# Shaping a nanobody against a DUF5615 protein

A histidine sits at the heart of this site on the DUF5615 domain-containing protein from Methylobacterium, where a helical stretch lies beside an arginine-rich strand.

Target sequence: MKLVVDMNLSIAWIDALERRGFTAAHWSTIGPQDATDEAIMEWARANGAIVLTRDLDFGAALTRNALIAPSVIQLRCGRVELERHLALVTRVLSEHGGPLEIGAIITIEDERVRVRILDPNPIS

Starting nanobody: QLQLVESGGGLVQAGGSLRLSCTASGSTILMGWFRQGPGKEREFVAYIYVSDGWTYYADSVKGRFTISRDNAKNTLYLQMNSLKSEDTAVYYCAAYPRGPETELVWGKGTRVTVSS

Modelled complex:
């Protein structure tokens, strides 16, 4: 499982995620710091990476464009507390691997986890 | 609200087999099994995607466990073969209800004990 961490989370997340056994890279080591959400998502899609971000615009862009990748984890919190929020994110990676493999938007808010599965063949 | 009812747990000797069932009261998009061993955190076992039958397994159960679903009965199965004492746990059915936004819903669990 590979992650790309958005600019709105600190680079400290990389060492923290790697200590938990996840492969991760911070966007600042990949591309321009003023890159658009679309550019970050394009890179993530091409590289099979999950986007970790504080920005709800990633999920909105996936929905607007009917895209099924990349999977996105959106962390909604007032202040990021690294150890606490790392625990929430790693629990999501462990419990929601199925949705993350097939394409999903996962929103973490106050310990609540909401999932939107990006279904290429929806049953309507 | 979606309800999940598990059955089929019990005592089985190591090397044996057991089949768990879970009946869902409503429409789901993804169903799965988790387990919680004594003194351990709940861990992922397997998922099945309802629309096309895509499956995803934890490494610890690959080749030994098979997840499947009967669409007509809205029932999820876990066939557990070559059971080990490490498989002793409460097994939970889990599912994502169909809808534009969903949350993982849990059953109450069924206990599996593997004796040597």
């Amino acid at each position: 499982m590979k992650l790309v961490v958005d600019m709105n989370l600190s680079i400290a997340w990389i060492d923290a995620l790697e200590r938990r056994g996840f492969t991760a890279a911070h966007w600042s080591t990949i591309g321009p710091q003023d890159a658009t959400d679309e550019a970050i998502m394009e890179w993530a899609r091409a590289n099979g990476a999950i986007v970790l971000t504080r920005d709800l615009d990633f999920g909105a862009a996936l929905t607007r464009n009917a895209l099924i990748a990349p999977s996105v984890i959106q962390l909604r919190c007032g202040r990021v507390e690294l150890e606490r929020h790392l625990a929430l994110v790693t629990r999501v990676l462990s419990e929601h691997g199925g949705p993350l493999e097939i394409g999903a938007i996962i929103t973490i808010e106050d310990e609540r986890v909401r999932v939107r599965i990006l279904d290429p063949n929806p049953i309507s | 609200q979606l309800q999940l009812v598990e059955s089929g747990g019990g005592l089985v000797q190591a090397g044996g087999s057991l089949r768990l069932s879970c009946t869902a009261s409503g429409s789901t998009i993804l169903m799965g099994w988790f387990r919680q061993g004594p003194g351990k955190e709940r861990e992922f076992v397997a998922y099945i995607y309802v629309s096309d039958g895509w499956t995803y397994y934890a490494d610890s159960v690959k080749g030994r466990f098979t997840i499947s679903r009967d669409n007509a009965k809205n029932t999820l199965y876990l066939q557990m073969n070559s059971l080990k004492s490490e498989d002793t746990a409460v097994y939970y059915c889990a599912a994502y209800p169909r809808g534009p936004e969903t949350e993982l819903v849990w059953g109450k669990g069924t206990r599996v004990t593997v004796s040597s």

All structures and binding outcomes here come from computational prediction, and none has been measured in an experiment. Residues are numbered sequentially along each chain, without an antibody numbering scheme.

That histidine is target H96. Every mutation is in the binder, and each variant is compared with the parent sequence, meaning the best design so far.

## The helix, the strand and their margins

Problem: Would T102→E hurt the binder's grip on the target?

Solution: Yes, predicted binding weakens sharply. Binder T102, in CDR3, rests against target V115 and shares a backbone hydrogen bond with it. With glutamate, the binder has no reliable placement. A long, charged side chain may be ill suited to this strand pairing.

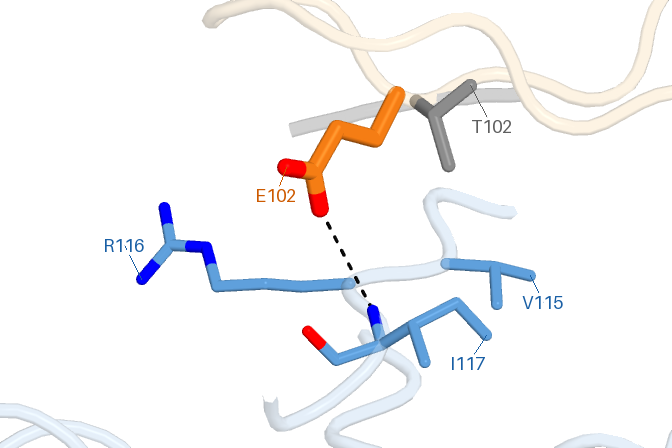
T102→E with target V115, R116 and I117, showing the old side chain in gray, the new in orange and target residues in blue. In every panel, a dashed line is a polar contact in that particular model; the description keeps to bonds found in a majority of the models.

Problem: Would Y47→V be preferred over the parent sequence for engaging the target?

Solution: No, the parent is predicted to bind far better. Binder Y47, on the strand entering CDR2, hydrogen-bonds to the backbone of target E95 and lies against G98 and P99. The variant finds no convincing pose, probably because valine lacks both the reach and the hydroxyl.

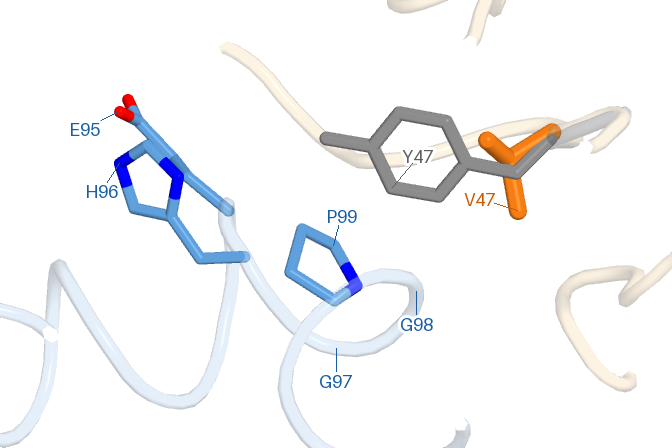
Y47→V overlaid on the parent's pose, with target E95 through P99.

Problem: For W54→K + Y96→N, which way does binding move, if at all?

Solution: Steeply downward, in the prediction. In the parent, W54 of CDR2 covers target E101 and I102, while Y96 of CDR3 hydrogen-bonds to target H96 and nestles among H96, P99, V115 and I117. Losing both rings leaves the docking uncertain, and neither mutation can be blamed alone.

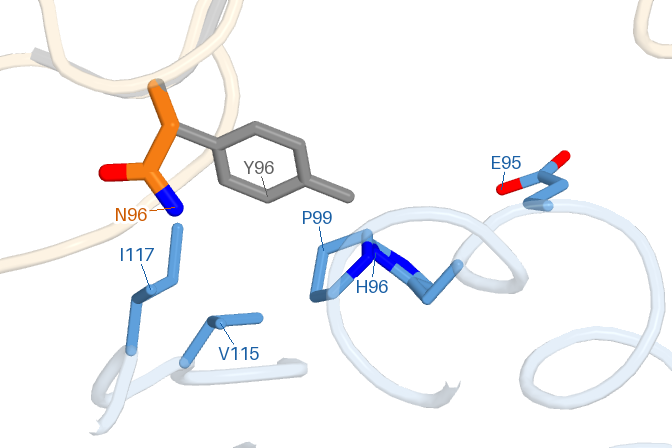
Y96→N overlaid on the parent's pose, with target E95, H96, P99, V115 and I117.

Problem: Would I29→L loosen the binder's hold?

Solution: No, binding is expected to hold steady. This CDR1 residue keeps its contact with target I117 and trades D119 for P120, suggesting that either hydrophobic shape serves. The parent keeps I29.

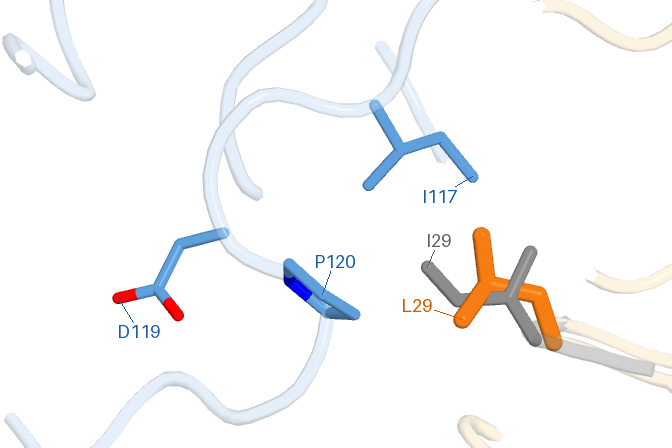
I29→L beside target I117, D119 and P120.

Problem: Would Y47→I be favored over the parent sequence?

Solution: No, modelled binding is much better for the parent. Isoleucine is larger than valine, yet this variant also lacks a dependable pose. It presumably replaces neither tyrosine's flat face against target G98 and P99 nor its bond to E95.

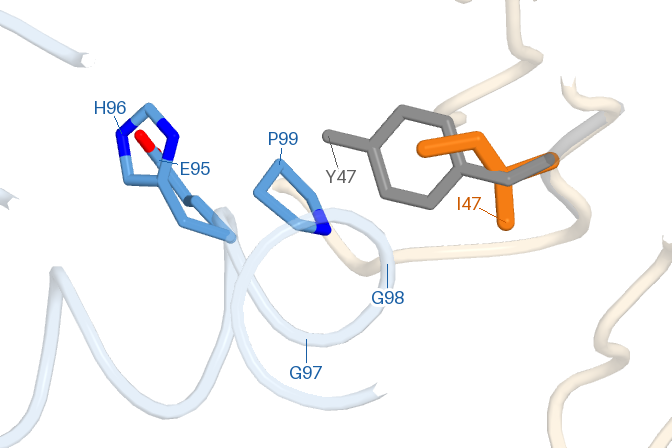
Y47→I superimposed on the parent's pose, with target E95 through P99.

Problem: In which direction, if any, does E103→D shift binding?

Solution: Downward: predicted binding deteriorates. Binder E103, in CDR3, forms a salt bridge with target R112, whereas the aspartate variant cannot be placed with confidence. The charge is unchanged, so shorter reach is the likely cause.

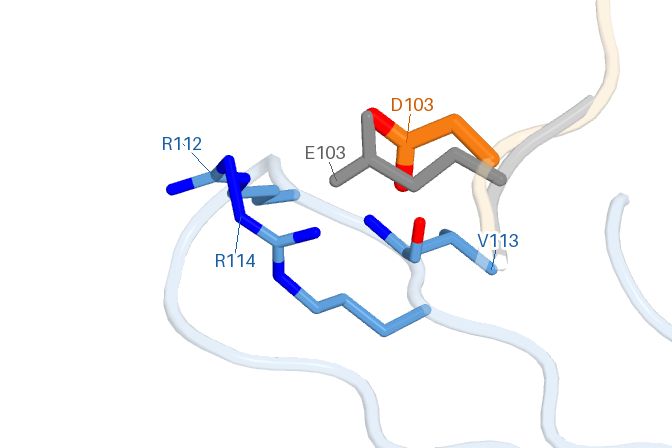
E103→D with target R112, V113 and R114.

Problem: Would W54→I weaken the binder's grip?

Solution: No, computed binding stays about level. Isoleucine gives up tryptophan's contacts with target E101 and I102, and binder Y47 loses touch with target P99. The tryptophan therefore seems dispensable, although it stays in the parent.

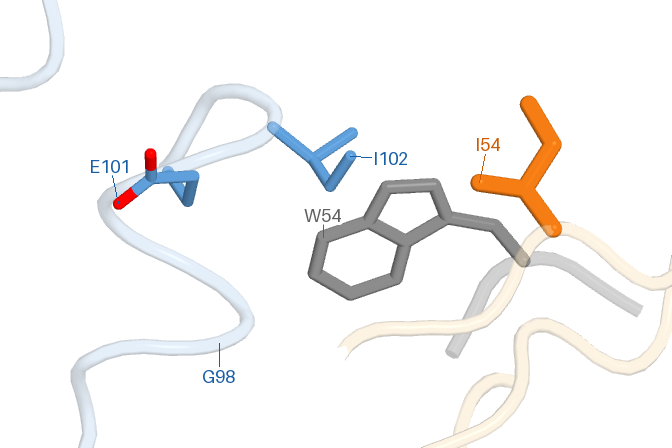
W54→I near target G98, E101 and I102.

Problem: Would Y47→L engage the target better than the parent sequence does?

Solution: No, the parent is expected to bind far better. No trustworthy pose emerges to replace tyrosine's contacts with target E95, G98 and P99. Together with valine and isoleucine, leucine suggests that hydrophobicity alone is insufficient here.

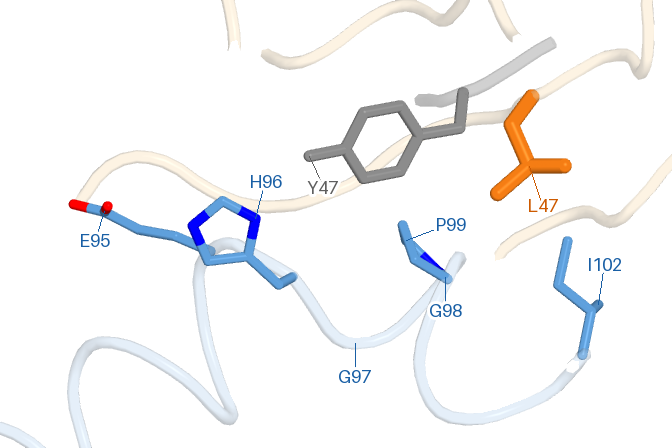
Y47→L with target E95 through P99 and I102.

## The terminal loop and the strand's arginines

Problem: What direction, if any, does binding take with S51→N + R98→N?

Solution: Upward: predicted binding improves greatly, and both mutations enter the parent sequence. Binder S51, in CDR2, has no lasting contact, while N51 just grazes target N121. In CDR3, R98 leans on target I123, while N98 has no steady partner. Elsewhere, binder W106 gains contact with target E95, and binder L30 loses target G98.

These small shifts do not explain so large a gain. Removing a positive charge near an arginine-rich strand might help, but neither mutation is tested alone.

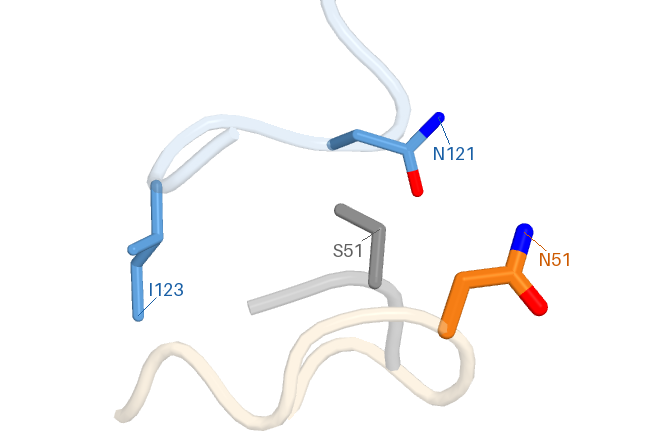
S51→N beside target N121 and I123.

Problem: Would E101→S hurt the binder's hold on the target?

Solution: Yes, it weakens modelled binding. Binder E101, in CDR3, lies along target R114, whereas serine only brushes R114 and V115. Binder Y56 and W106 also lose contact with target G98 and E95, respectively. A long acidic side chain probably complements the arginine better.

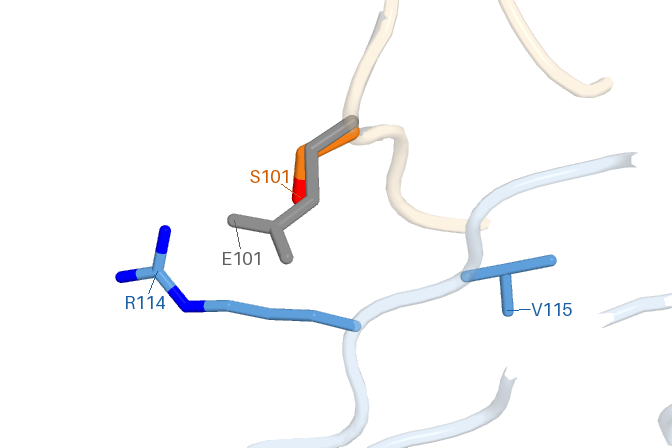
Binder E101→S with target R114 and V115.

Problem: Would D52→M be preferred over the parent sequence?

Solution: No, neither is predicted to bind better, so D52 stays. This CDR2 aspartate touches target N121, P122 and I123 and hydrogen-bonds to the I123 backbone. Methionine retains only P122, and binder L30 and Y56 shed some packing. A new hydrogen bond from binder N51 to target N121 may compensate.

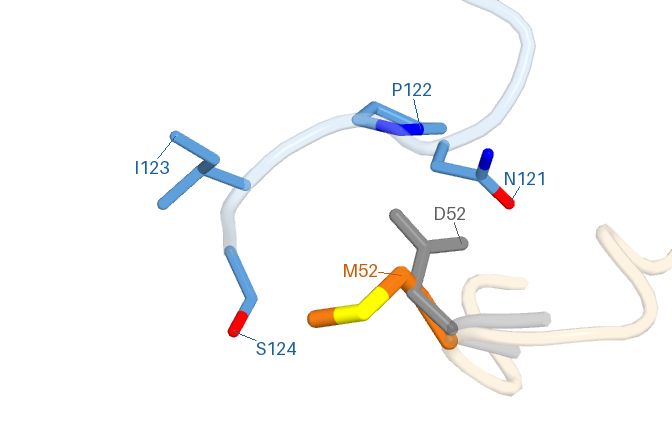
D52→M along target N121 through S124.

Problem: On the present parent sequence, which way does E103→D move binding, if at all?

Solution: Downward again, by prediction. Glutamate lies against target R112 and R114 and forms a salt bridge with R112, while aspartate touches only V113. Binder Y56 and W106 also lose target G97 and E95, respectively. The same result in two backgrounds supports the idea that length matters alongside charge.

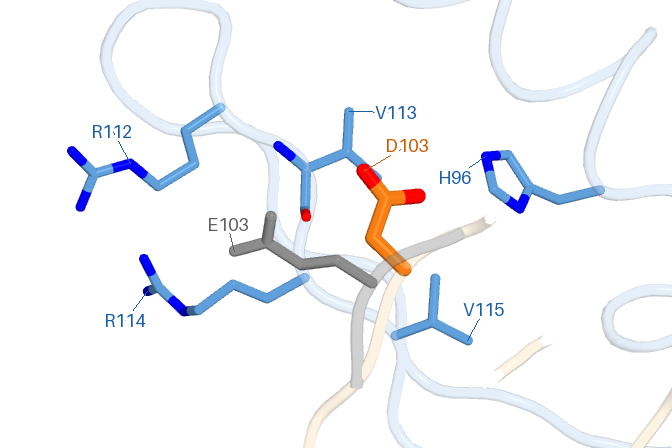
E103→D with target H96 and R112 through V115.

## The central patch and its rim

Problem: Would Y47→N loosen the binder's grip?

Solution: Yes, computed binding falls a long way, and the pose becomes uncertain. Asparagine can form hydrogen bonds, but is probably too short to reach the backbone of target E95 while covering G98 and P99. Like the aliphatic replacements, it lacks both ring and hydroxyl, so their separate roles remain unresolved.

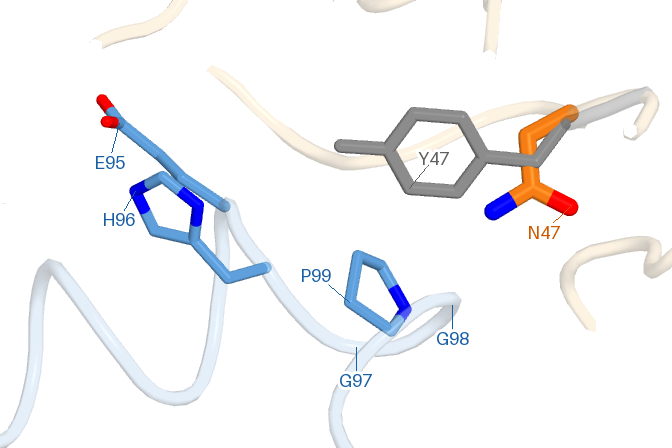
Y47→N overlaid on the parent's pose, with target E95 through P99.

Problem: Would T102→V be favored over the parent sequence for engaging the target?

Solution: Yes, it is predicted to bind better and becomes the parent. The backbone hydrogen bond to target V115 persists, though packing on that residue drops away, as does that of binder Y56 on target G97 and G98 and of binder E103 on target R112.

The contacts do not account for the gain. Valine shares threonine's strand-friendly branching, which glutamate lacks, and its lower polarity may suit this spot.

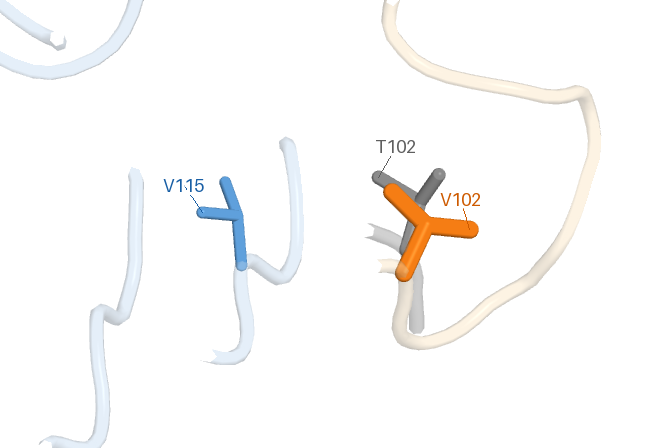
T102→V opposite target V115.

Problem: For L30→F + Y49→F, what is the direction of any change in binding?

Solution: Downward: expected binding worsens, and the parent stands. In CDR1, F30 adds target G98 and I102 to leucine's contacts with P99 and I117. In CDR2, Y49 rests on target I102, P120 and P122, but F49 merely skims I102 and D119.

Binder W54 gains target E101, while binder I29 and D52 lose contacts with the target's terminal loop, including the hydrogen bond to I123. Losses at the loop may outweigh gains at the helix, but the two mutations' effects cannot be separated.

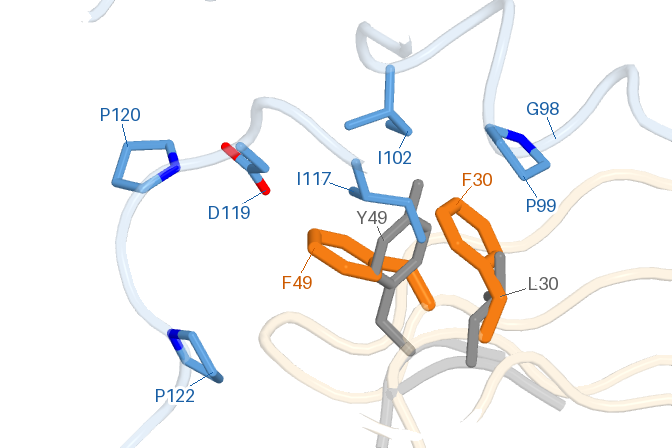
L30→F + Y49→F with target G98, P99, I102, I117, D119, P120 and P122.

Problem: Would Y96→I hurt the binder's grip?

Solution: Yes, predicted binding weakens severely, with no reliable pose. Isoleucine cannot reproduce tyrosine's hydrogen bond to target H96 and probably cannot span P99, V115 and I117. Losing this tyrosine could thus be enough to explain the W54→K + Y96→N result too.

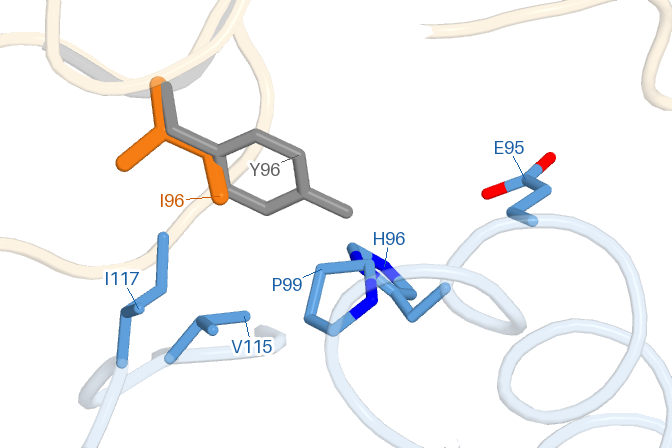
Y96→I superimposed on the parent's pose, with target E95, H96, P99, V115 and I117.

Problem: Would D52→S be a better choice than the parent sequence?

Solution: No, modelled binding is about equal, and D52 remains. Serine keeps contact with target N121 and hydrogen-bonds to the backbone of P122 in place of I123. With methionine also tolerated, this position appears undemanding.

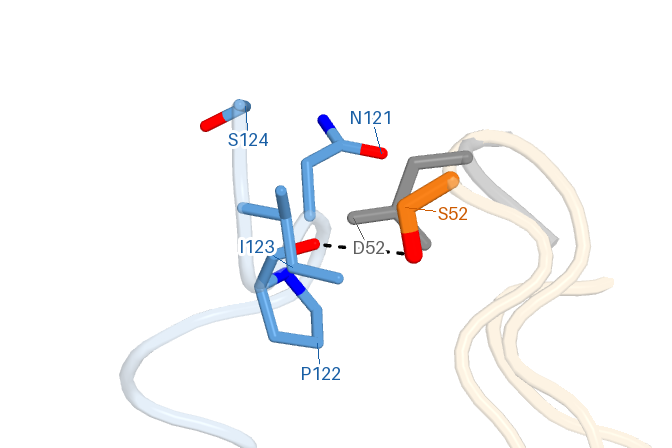
D52→S along target N121 through S124.

Problem: Which way, if any, does L30→M move binding?

Solution: Upward: predicted binding improves, and the mutation is kept. Methionine retains target P99 and I117 and also reaches G98 and I102. Binder Y49 gains a hydrogen bond to target D119, and binder W54 gains target G98 and E101, while some packing on target P120, N121 and P122 disappears.

Phenylalanine reaches the same residues in L30→F + Y49→F, so coverage alone seems insufficient. Methionine's flexibility, the retained hydroxyl of binder Y49, or both may make the difference.

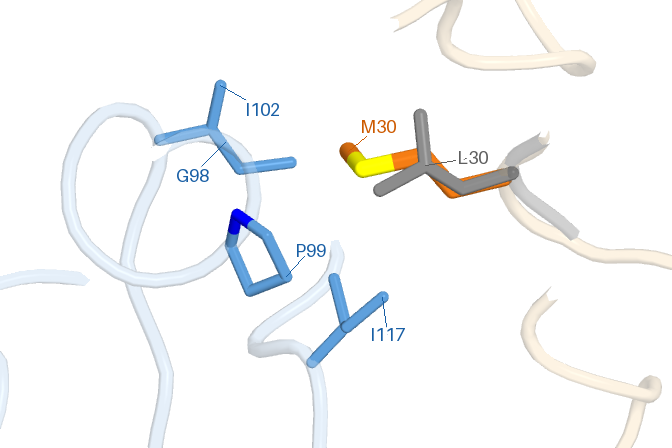
L30→M among target G98, P99, I102 and I117.

## The whole interface

The best design overall carries L30→M + S51→N + R98→N + T102→V. It is predicted to bind far better than the start, with a confidently modelled interface.

Final sequence: QLQLVESGGGLVQAGGSLRLSCTASGSTIMMGWFRQGPGKEREFVAYIYVNDGWTYYADSVKGRFTISRDNAKNTLYLQMNSLKSEDTAVYYCAAYPNGPEVELVWGKGTRVTVSS

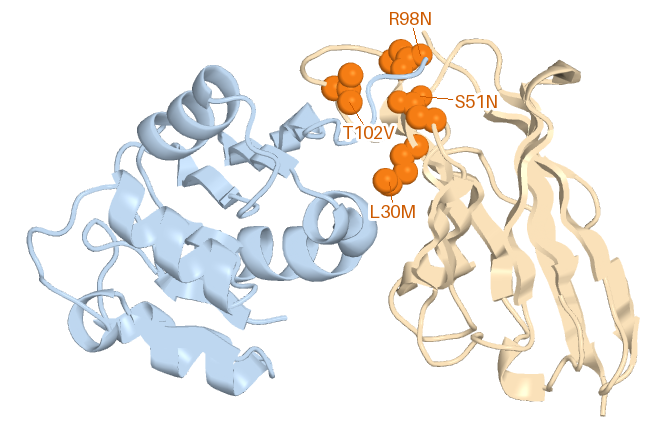
The final complex, with the target in pale blue, the binder in pale orange and side chains that differ from the start as orange spheres.

The predictions favor two binder tyrosines as anchors: Y47 against the target helix, bonded to the E95 backbone, and Y96 between helix and strand, bonded to target H96. Along the strand, they favor valine at binder position 102, paired through its backbone with target V115 and flanked by glutamates at 101 and 103 that reach target R114 and R112. They also favor a flexible, hydrophobic methionine at binder position 30 with Y49 retained, and asparagines at 51 and 98, supported only as a pair.

Binder positions 29, 52 and 54 tolerate the single mutations tried. The predictions argue against replacing either anchor with a smaller, nonaromatic residue, shortening either glutamate, placing glutamate at binder position 102, or combining phenylalanines at 30 and 49.